Designing an antibody Fv against Gordonia acylphosphatase

Target, acylphosphatase from Gordonia sp.: MSATQQRLTAWVHGHVQGVGFRWWTRSRALELGLVGYAANQADGRVLVVAEGPRADLDQLVDWLRNGNTPGQVTLVVDDFSVARRDLQGFHER

Starting Fv, with heavy (H:) and light (L:) chains each numbered sequentially: VH: EVQLQQSGPELVKPGASVKMSCKASGYGFTVTPSHWVKQKPGQGLEWIGYIFPYFGFTKYNEKFKGKATLTSDKSSSTAYMELSSLTSEDSAVYYCARGFSGLYWGQGTLVTVSA VL: DIVMTQSPATLSVTPGDRVSLSCRASQSIGRNLHWYRQKSHESPRLLIKYASTLLSGIPSRFSGSGSGSDFTLSINSVEPEDVGVYYCQNDRKIPLTFGSGTKLEIK

In silico complex, binder last:
């Protein structure tokens, strides 16, 4: 019996580029068994897209907001949708 | 095979500085944080800080700002910690460790500060 | 700083005993809690990540549980090789902080 898959789209604001944030995010996501990516945005944000069971995605969002992240996260705007199942692995982009 | 090889023991005088090294192999050193942790004899563990070598980005425990300086050399996969203005309170084993969450530790460097 | 309180300070047991080591955080840290064992004259070794995830190569007699502020490391049948000091570690916020340790020893 497999858990229902969902898709997280999270916009991470703050001093989050040039500090290793995407690599930390990848490490945490892989430990949670999630697939997706973390990508720098031209405006200084990081976009995090992840798919997996809702409980594991919730742990990732909690870590992004409240965990020991590099740099300084000031705001996370998250959204959940139906998994597209078009992702493999977890990559920094 | 992942390895962290730390430099040997140091016997130093109060007021001096010491710089120790941690040579890494077997993993992506430049994109993995290197941490440093203090353990006084027979006592617990105190986190000093980390460096993310790719950017040279550091974070310090506020308690160790001004005491410890973390640097790295990407070409030799080596992390460094310098301790300044040594006192007897600085006598300890200092560990380097790697990891994003949960740490994998080197063998430690003993520093003894003696008049 | 998040204070990690471990109890008991020392636990003396007979091989084969089931033991539990307690770790309490001064505020909620979710599941951002790791466990280490340090044998005499050795560096700490990571045993459990995120409260309950057992690392590869660690015997299955070890387990971890808890979330929020109360955590437990259990050994379901202690072996002589399990002696050492066990530390819990906060990984929720910097500074990363460790408990004072629980010394496990054999009678």
């Amino acid at each position: 019996m497999s858990a229902t898959q969902q898709r997280l789209t999270a916009w991470v604001h703050g001093h989050v580029q040039g500090v290793g944030f995407r690599w930390w995010t990848r490490s945490r996501a892989l430990e949670l068994g999630l697939v997706g990516y973390a990508a720098n945005q031209a405006d200084g944000r990081v976009l995090v897209v992840a798919e997996g069971p809702r409980a594991d995605l919730d742990q990732l969002v909690d870590w992004l907001r409240n965990g020991n992240t590099p740099g300084q996260v000031t705001l996370v705007v998250d959204d959940f949708s139906v998994a597209r199942r078009d992702l493999q692995g977890f990559h920094e982009r | 095979e992942v390895q962290l090889q730390q430099s040997g023991p140091e016997l130093v005088k109060p007021g001096a500085s010491v710089k120790m090294s941690c040579k890494a192999s077997g993993y992506g050193f430049t994109v993995t944080p290197s941490h440093w942790v203090k353990q006084k004899p027979g006592q617990g563990l105190e986190w000093i800080g980390y460096i993310f070598p790719y950017f040279g980005f550091t974070k310090y425990n506020e308690k160790f700002k001004g005491k410890a300086t973390l640097t790295s050399d990407k070409s030799s996969s080596t992390a460094y910690m310098e301790l300044s203005s040594l006192t007897s309170e600085d006598s300890a084993v200092y560990y380097c460790a790697r990891g994003f969450s949960g740490l994998y530790w080197g063998q430690g460097t003993l520093v003894t500060v003696s008049a | 700083d998040i204070v990690m309180t471990q109890s008991p300070a020392t636990l003396s047991v007979t091989p084969g005993d089931r033991v539990s080591l307690s770790c309490r955080a001064s505020q909620s840290i979710g599941r951002n809690l790791h466990w280490y064992r340090q044998k005499s004259h050795e560096s700490p070794r990571l045993l459990i990540k995120y409260a309950s995830t057992l690392l590869s190569g660690i015997p299955s007699r070890f387990s971890g549980s808890g979330s929020g502020s109360d955590f437990t490391l259990s050994i379901n049948s202690v072996e002589p090789e399990d002696v050492g000091v066990y530390y819990c570690q906060n990984d929720r916020k910097i500074p990363l902080t460790f408990g004072s340790g629980t010394k496990l020893e054999i009678k």

All structures and outcomes here come from computation, and none was measured by experiment.

1. If H:tyrosine 50 to asparagine and H:phenylalanine 55 to histidine were the only differences from the starting design, would binding remain the same? No, it is predicted to fall sharply. H:Tyr50 originally rests against target Trp24, and H:Phe55 covers target Gly18, Val19, Gly20 and Trp23. More polar replacements may suit this nonpolar surface poorly, but the variant cannot be placed reliably, so its contacts are unknown. The starting design remains the running best.

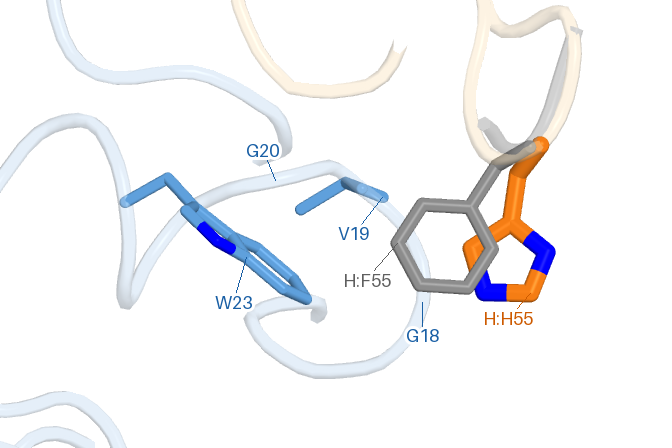
H:phenylalanine 55 to histidine, overlaid on the earlier pose, with the old side chain gray, the new one orange, and target Gly18, Val19, Gly20 and Trp23 blue. Dashes in these pictures mark polar contacts in a single prediction; the text follows the consensus of the predictions, so the two can differ.

2. Does H:tyrosine 50 to arginine make the association less stable? Yes, the modelled association is far less stable. No dependable binding arrangement emerges. The change trades an aromatic ring beside target Trp24 for a flexible, charged side chain, which probably makes a poor partner for the tryptophan here.

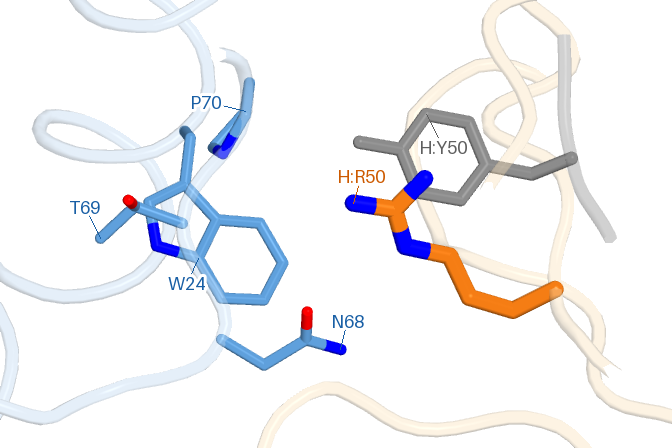
H:tyrosine 50 to arginine, with target Trp24, Asn68, Thr69 and Pro70.

3. After H:phenylalanine 55 to asparagine and L:arginine 92 to tyrosine, does the binder attach better? No, it is expected to attach much less well. The pair removes both the ring over target Gly18 to Gly20 and the charge that forms a salt bridge with target Asp62. The new complex is too uncertain to show which loss matters.

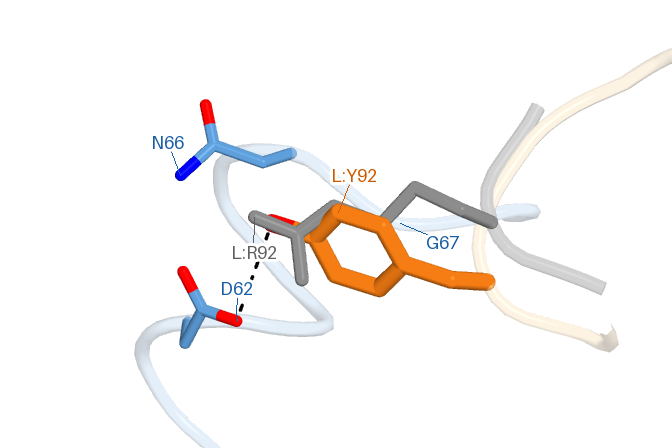
L:arginine 92 to tyrosine, with target Asp62, Asn66 and Gly67.

4. What happens to binding with H:valine 31 to isoleucine and H:phenylalanine 52 to threonine? Predicted binding gets weaker. H:Ile31 keeps the valine's contact with target Trp23 and adds a backbone hydrogen bond to it, while H:Ser101 gains a hydrogen bond to target Arg28. However, H:Phe52 spans target Gly20, Trp23 and Trp24, whereas threonine reaches only Trp23. The lost packing may outweigh the new bonds.

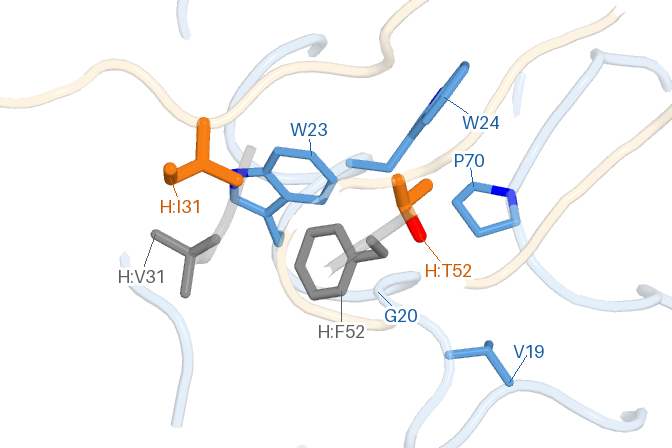
H:phenylalanine 52 to threonine and H:valine 31 to isoleucine, with target Gly20, Trp23 and Trp24.

5. Are H:phenylalanine 100 to leucine and L:lysine 93 to glycine worth making? Probably not, as a large loss of binding is predicted. H:Phe100 lies against target Trp23, Trp24 and Ser27. Leucine leaves Trp23 for target Arg28, and its backbone hydrogen bond moves there from Trp24. L:93 only grazes the target in either form, but neighbouring L:Arg92 loses its backbone bond to target Asn68. Either change could be responsible.

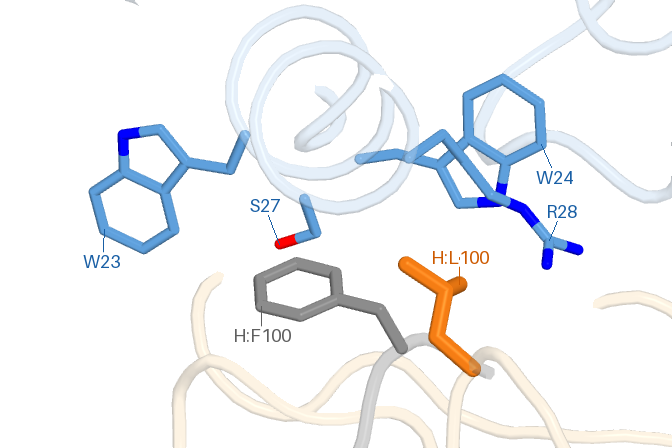
H:phenylalanine 100 to leucine, with target Trp23, Trp24, Ser27 and Arg28.

6. Relative to the running best, do H:phenylalanine 100 to leucine and L:arginine 92 to leucine give a tighter or a looser binder? Much looser, by prediction. H:Leu100 keeps the phenylalanine's partners this time, although H:Phe52 slips off target Trp23 and H:Phe57 off target Val19. L:Leu92 touches target Asp62 and Trp63 but cannot form the arginine's salt bridge. Poorer packing and lost charge pairing may both contribute.

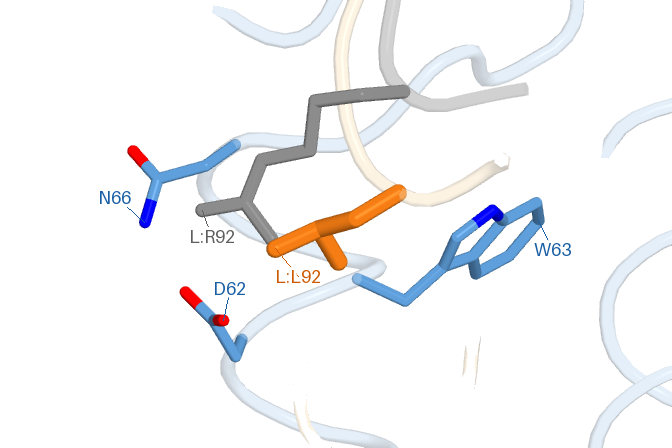
L:arginine 92 to leucine, with target Asp62, Trp63 and Asn66.

7. If H:serine 101 to aspartate and L:arginine 92 to lysine were the only changes, would binding remain the same? No, computed binding drops steeply. H:Ser101 sits at the edge of target Glu31, so an aspartate might be repelled. Lysine keeps the arginine's charge but may meet target Asp62 less well. Both ideas are tentative, because the variant has no trustworthy placement.

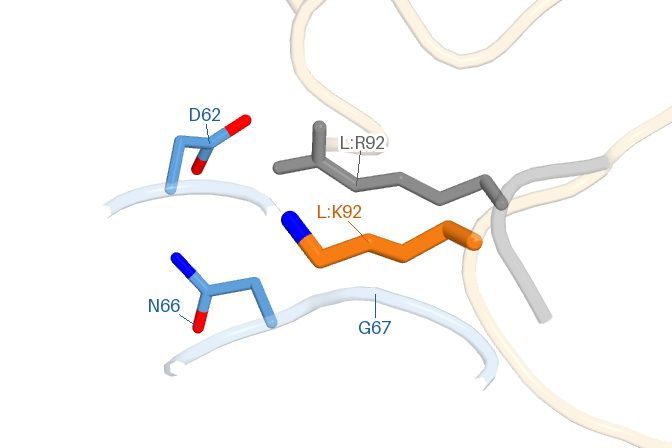
L:arginine 92 to lysine, with target Asp62, Asn66 and Gly67.

8. Does L:tyrosine 50 to leucine make the association less stable? No, it is predicted to become more stable. The tyrosine leans on Arg28 and Glu31 in a target helix. Leucine touches only Glu31, while L:Asn32 gains a hydrogen bond to Arg28. That polar partner for the arginine may account for the gain. This variant becomes the running best.

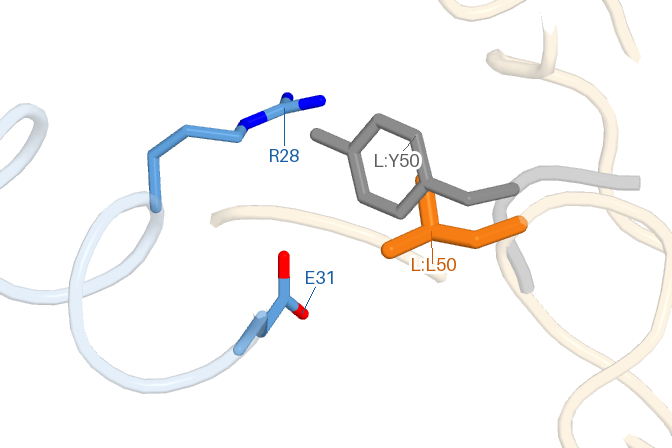
L:tyrosine 50 to leucine, with target Arg28 and Glu31.

9. After H:tyrosine 54 to lysine and L:arginine 92 to tyrosine, does the binder attach better? Yes, modelled attachment improves. H:Tyr54 has no lasting contact, whereas lysine lies against target Trp23, whose ring can suit a long, positive side chain. L:Tyr92 replaces the salt bridge to target Asp62 with a hydrogen bond, rests on target Asn66 and Gly67, and keeps the backbone bond to target Asn68. Either change may help, and both are carried forward.

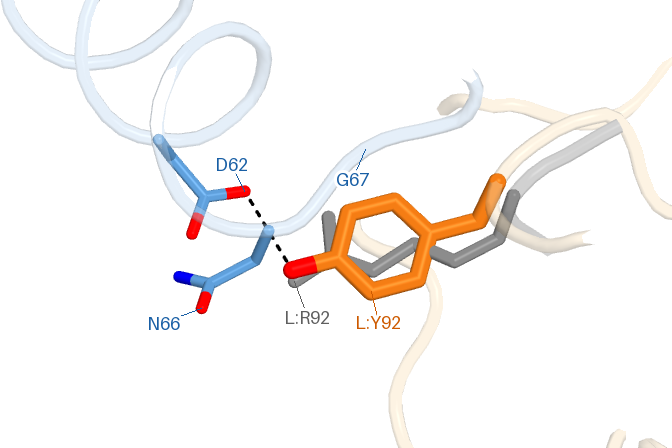
L:arginine 92 to tyrosine, with target Asp62, Asn66 and Gly67.

10. What happens to binding with H:phenylalanine 100 to isoleucine? It is predicted to get much weaker. Isoleucine still meets target Trp24 and Ser27 but no longer reaches target Trp23, and L:Lys93 loses its hydrogen bond to the backbone of target Asn66. Being hydrophobic seems insufficient at H:100, where the length and flat face of the ring probably matter.

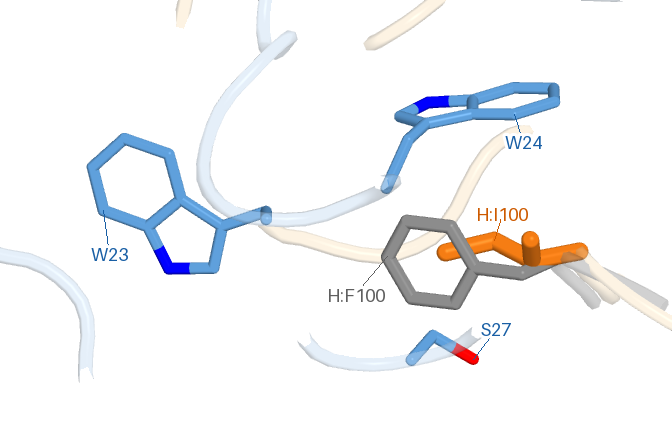
H:phenylalanine 100 to isoleucine, with target Trp23, Trp24 and Ser27.

11. Are L:aspartate 91 to asparagine and L:tyrosine 92 to phenylalanine worth making? Not for binding, which is expected to stay about the same. L:Asn91 gives up the hydrogen bond to target Asn68, and L:Phe92 the one to target Asp62. The ring still fits against target Asp62, Asn66 and Gly67, and the backbone bond to Asn68 survives, suggesting that those side-chain bonds are dispensable here. Neither change is kept.

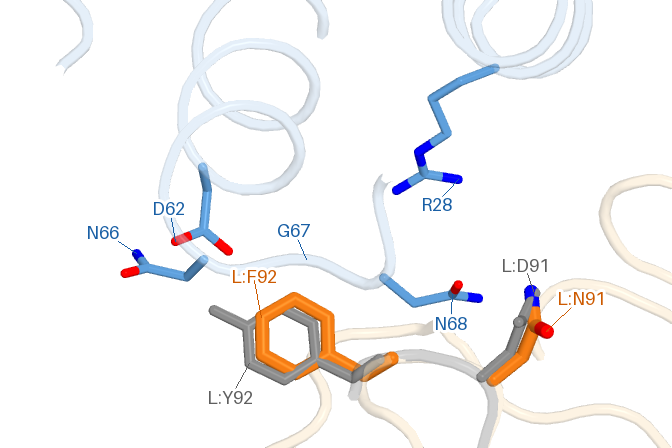
L:tyrosine 92 to phenylalanine and L:aspartate 91 to asparagine, with target Asp62, Asn66, Gly67 and Asn68.

12. Does H:phenylalanine 55 to asparagine make the association less stable? Yes, the computed association is far less stable. Asparagine forms a hydrogen bond to the backbone of target Gly18 but abandons the ring's packing across target Gly18, Val19, Gly20 and Trp23. H:Lys54 also comes away from Trp23. A small polar group apparently cannot replace that broad nonpolar cover.

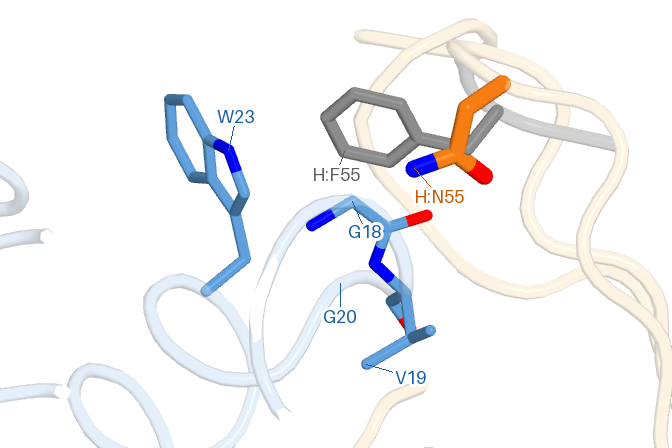
H:phenylalanine 55 to asparagine, with target Gly18, Val19, Gly20 and Trp23.

13. After H:phenylalanine 100 to leucine alone, does the binder attach better? No, predicted attachment is much poorer. Like isoleucine, leucine holds target Trp24 and Ser27 but misses target Trp23. H:Lys54 and H:Phe55 lose Trp23 too, and a new salt bridge from L:Arg31 to target Asp56 does not compensate. H:Phe100 may help organize the packing around that tryptophan.

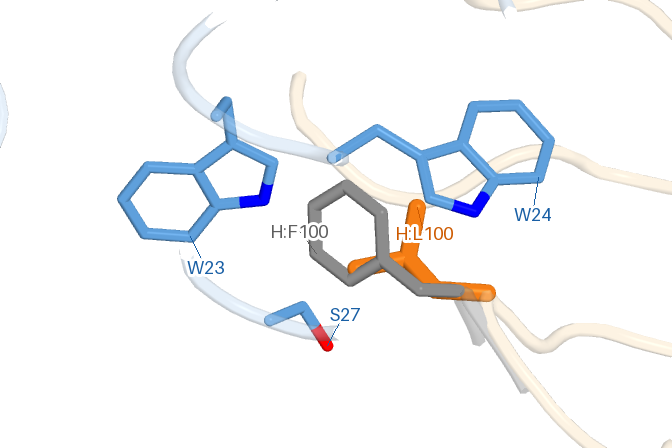
H:phenylalanine 100 to leucine, with target Trp23, Trp24 and Ser27.

14. Relative to the running best, does L:lysine 49 to tyrosine give a tighter or a looser binder? A looser one is predicted. This framework lysine forms a salt bridge with target Glu31. Tyrosine stays in contact but has no charge to offer the glutamate, which probably explains the loss, even though L:Arg31 gains a salt bridge to target Asp56.

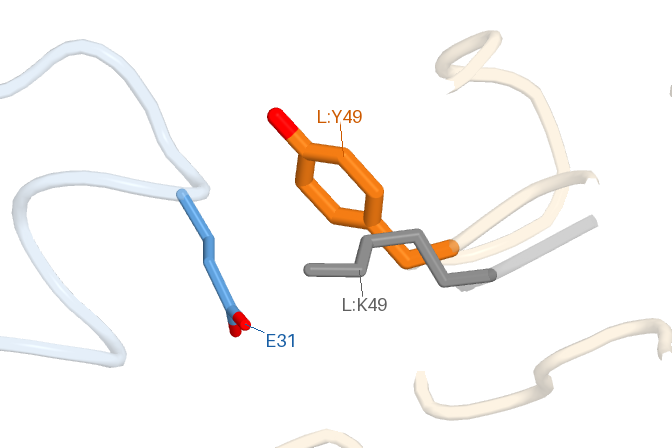
L:lysine 49 to tyrosine, with target Glu31.

15. If H:tyrosine 50 to methionine and L:tyrosine 92 to phenylalanine were the only changes, would binding remain the same? No, it is expected to decrease greatly. Methionine still touches target Trp24, but hydrogen bonds vanish from H:Lys59 to target Gly71, from L:Asp91 to target Asn68 and from L:92 to target Asp62. Since L:Phe92 is tolerated in trial 11, methionine is the likelier cause, though it is not tested alone.

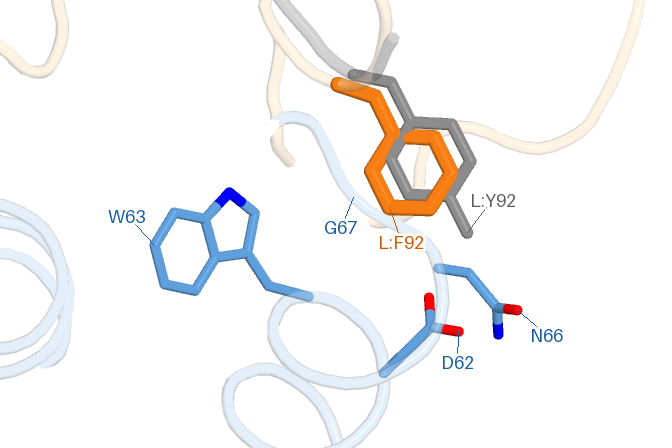
L:tyrosine 92 to phenylalanine, with target Asp62, Trp63, Asn66 and Gly67.

16. Do L:arginine 31 to histidine and L:asparagine 32 to tyrosine make the association less stable? No, modelled stability is about the same. Histidine preserves the hydrogen bond to target Gln59. L:Tyr32 exchanges a hydrogen bond to target Arg28 for packing against target Arg28 and Trp63, while H:Ser101 bonds to Arg28 instead. The exchanges seem to balance, and the running best is unchanged.

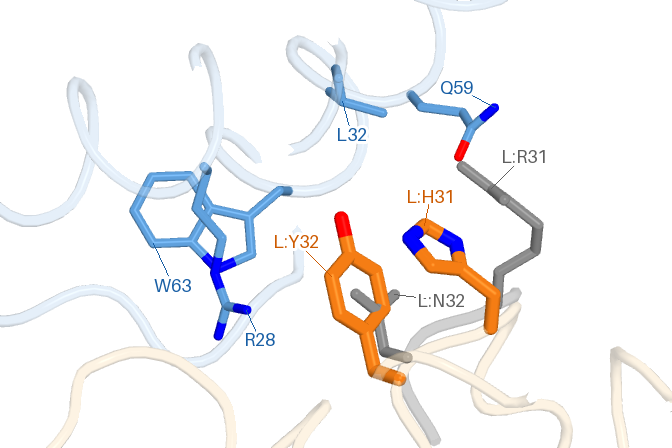
L:asparagine 32 to tyrosine and L:arginine 31 to histidine, with target Arg28, Leu32, Gln59 and Trp63.

17. After H:phenylalanine 57 to asparagine and L:leucine 50 to tyrosine, does the binder attach better? Yes, it is predicted to attach better. H:Phe57 rests on target Val19, Pro70 and Gly71. Asparagine keeps only Val19 but adds a hydrogen bond to its backbone, a natural role for an amide beside a loop. The restored L:Tyr50 regains target Arg28 alongside Glu31. Trial 8 favors leucine there, hinting that asparagine supplies the gain, but this pair cannot establish that. Both changes are carried forward.

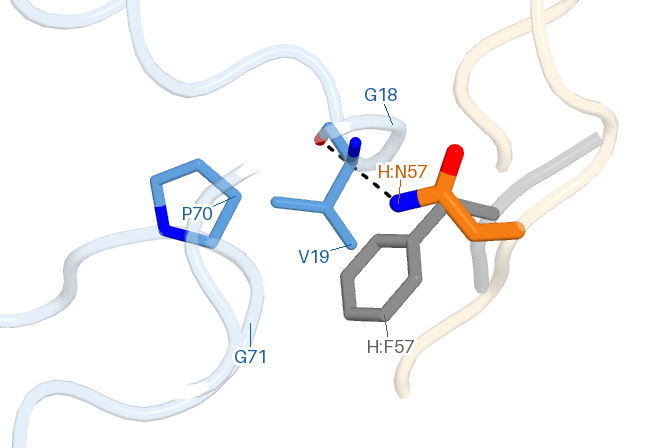
H:phenylalanine 57 to asparagine, with target Gly18, Val19, Pro70 and Gly71.

18. What happens to binding with H:phenylalanine 52 to asparagine and L:isoleucine 94 to serine? Computed binding gets far weaker. H:Asn52 retains target Trp23 but loses target Gly20 and Trp24, and L:Ser94 scarcely reaches target Asn68, the isoleucine's partner. The binder shifts, pulling H:Pro33 and H:Tyr50 off Trp24. The smaller side chains probably leave too little bulk to support the earlier arrangement.

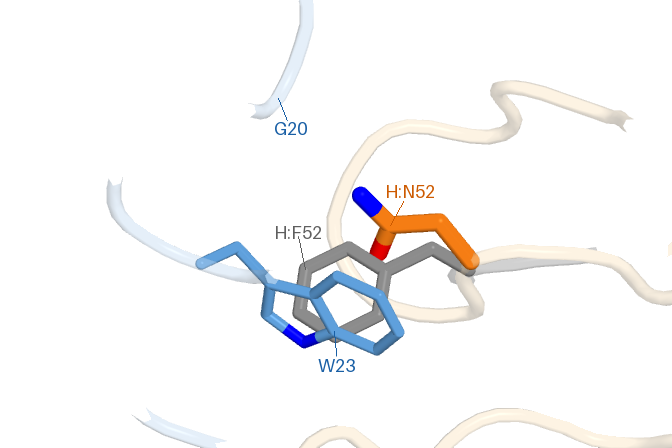
H:phenylalanine 52 to asparagine, with the old binder overlaid on the new pose beside target Gly20 and Trp23.

The best design overall comes from trial 17 and is predicted to bind far better than the start, with a confidently modelled interface. It carries H:tyrosine 54 to lysine, H:phenylalanine 57 to asparagine and L:arginine 92 to tyrosine, while L:50 is back to its original tyrosine.

Final sequence: VH: EVQLQQSGPELVKPGASVKMSCKASGYGFTVTPSHWVKQKPGQGLEWIGYIFPKFGNTKYNEKFKGKATLTSDKSSSTAYMELSSLTSEDSAVYYCARGFSGLYWGQGTLVTVSA VL: DIVMTQSPATLSVTPGDRVSLSCRASQSIGRNLHWYRQKSHESPRLLIKYASTLLSGIPSRFSGSGSGSDFTLSINSVEPEDVGVYYCQNDYKIPLTFGSGTKLEIK

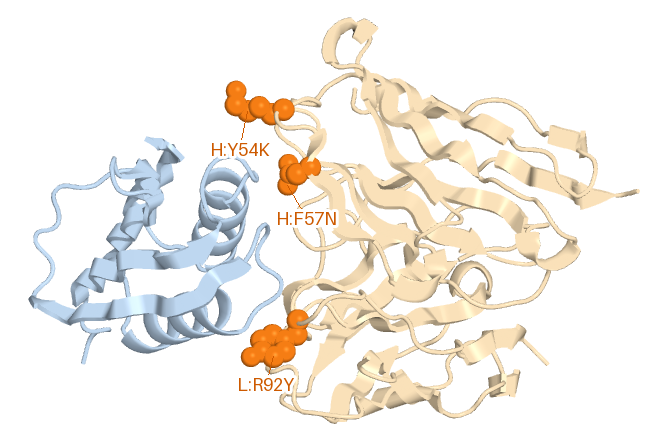
The final complex, with the target pale blue, the binder pale orange and the side chains that differ from the start as orange spheres.

Against this target, the predictions favor aromatic side chains at H:50, H:52, H:55 and H:100, which together cover target Trp23, Trp24 and the loop from Gly18 to Gly20. Single changes support this at H:50, H:55 and H:100, while the evidence at H:52 comes from pairs. The predictions also favor a positive charge at L:49, opposite target Glu31.

Around that core, the favored combination has lysine at H:54 against target Trp23, asparagine at H:57 bonding to the backbone of target Val19, and an aromatic ring at L:92 along target Asp62, Asn66 and Gly67, though none of these is tested alone. L:31, L:32 and L:91 tolerate the paired changes tried, and both leucine and tyrosine at L:50 appear in improved designs.

The changes to avoid are those that remove the charge at L:49 or replace the core rings with polar, charged or aliphatic side chains. In these models, new hydrogen bonds or salt bridges do not make up for such losses.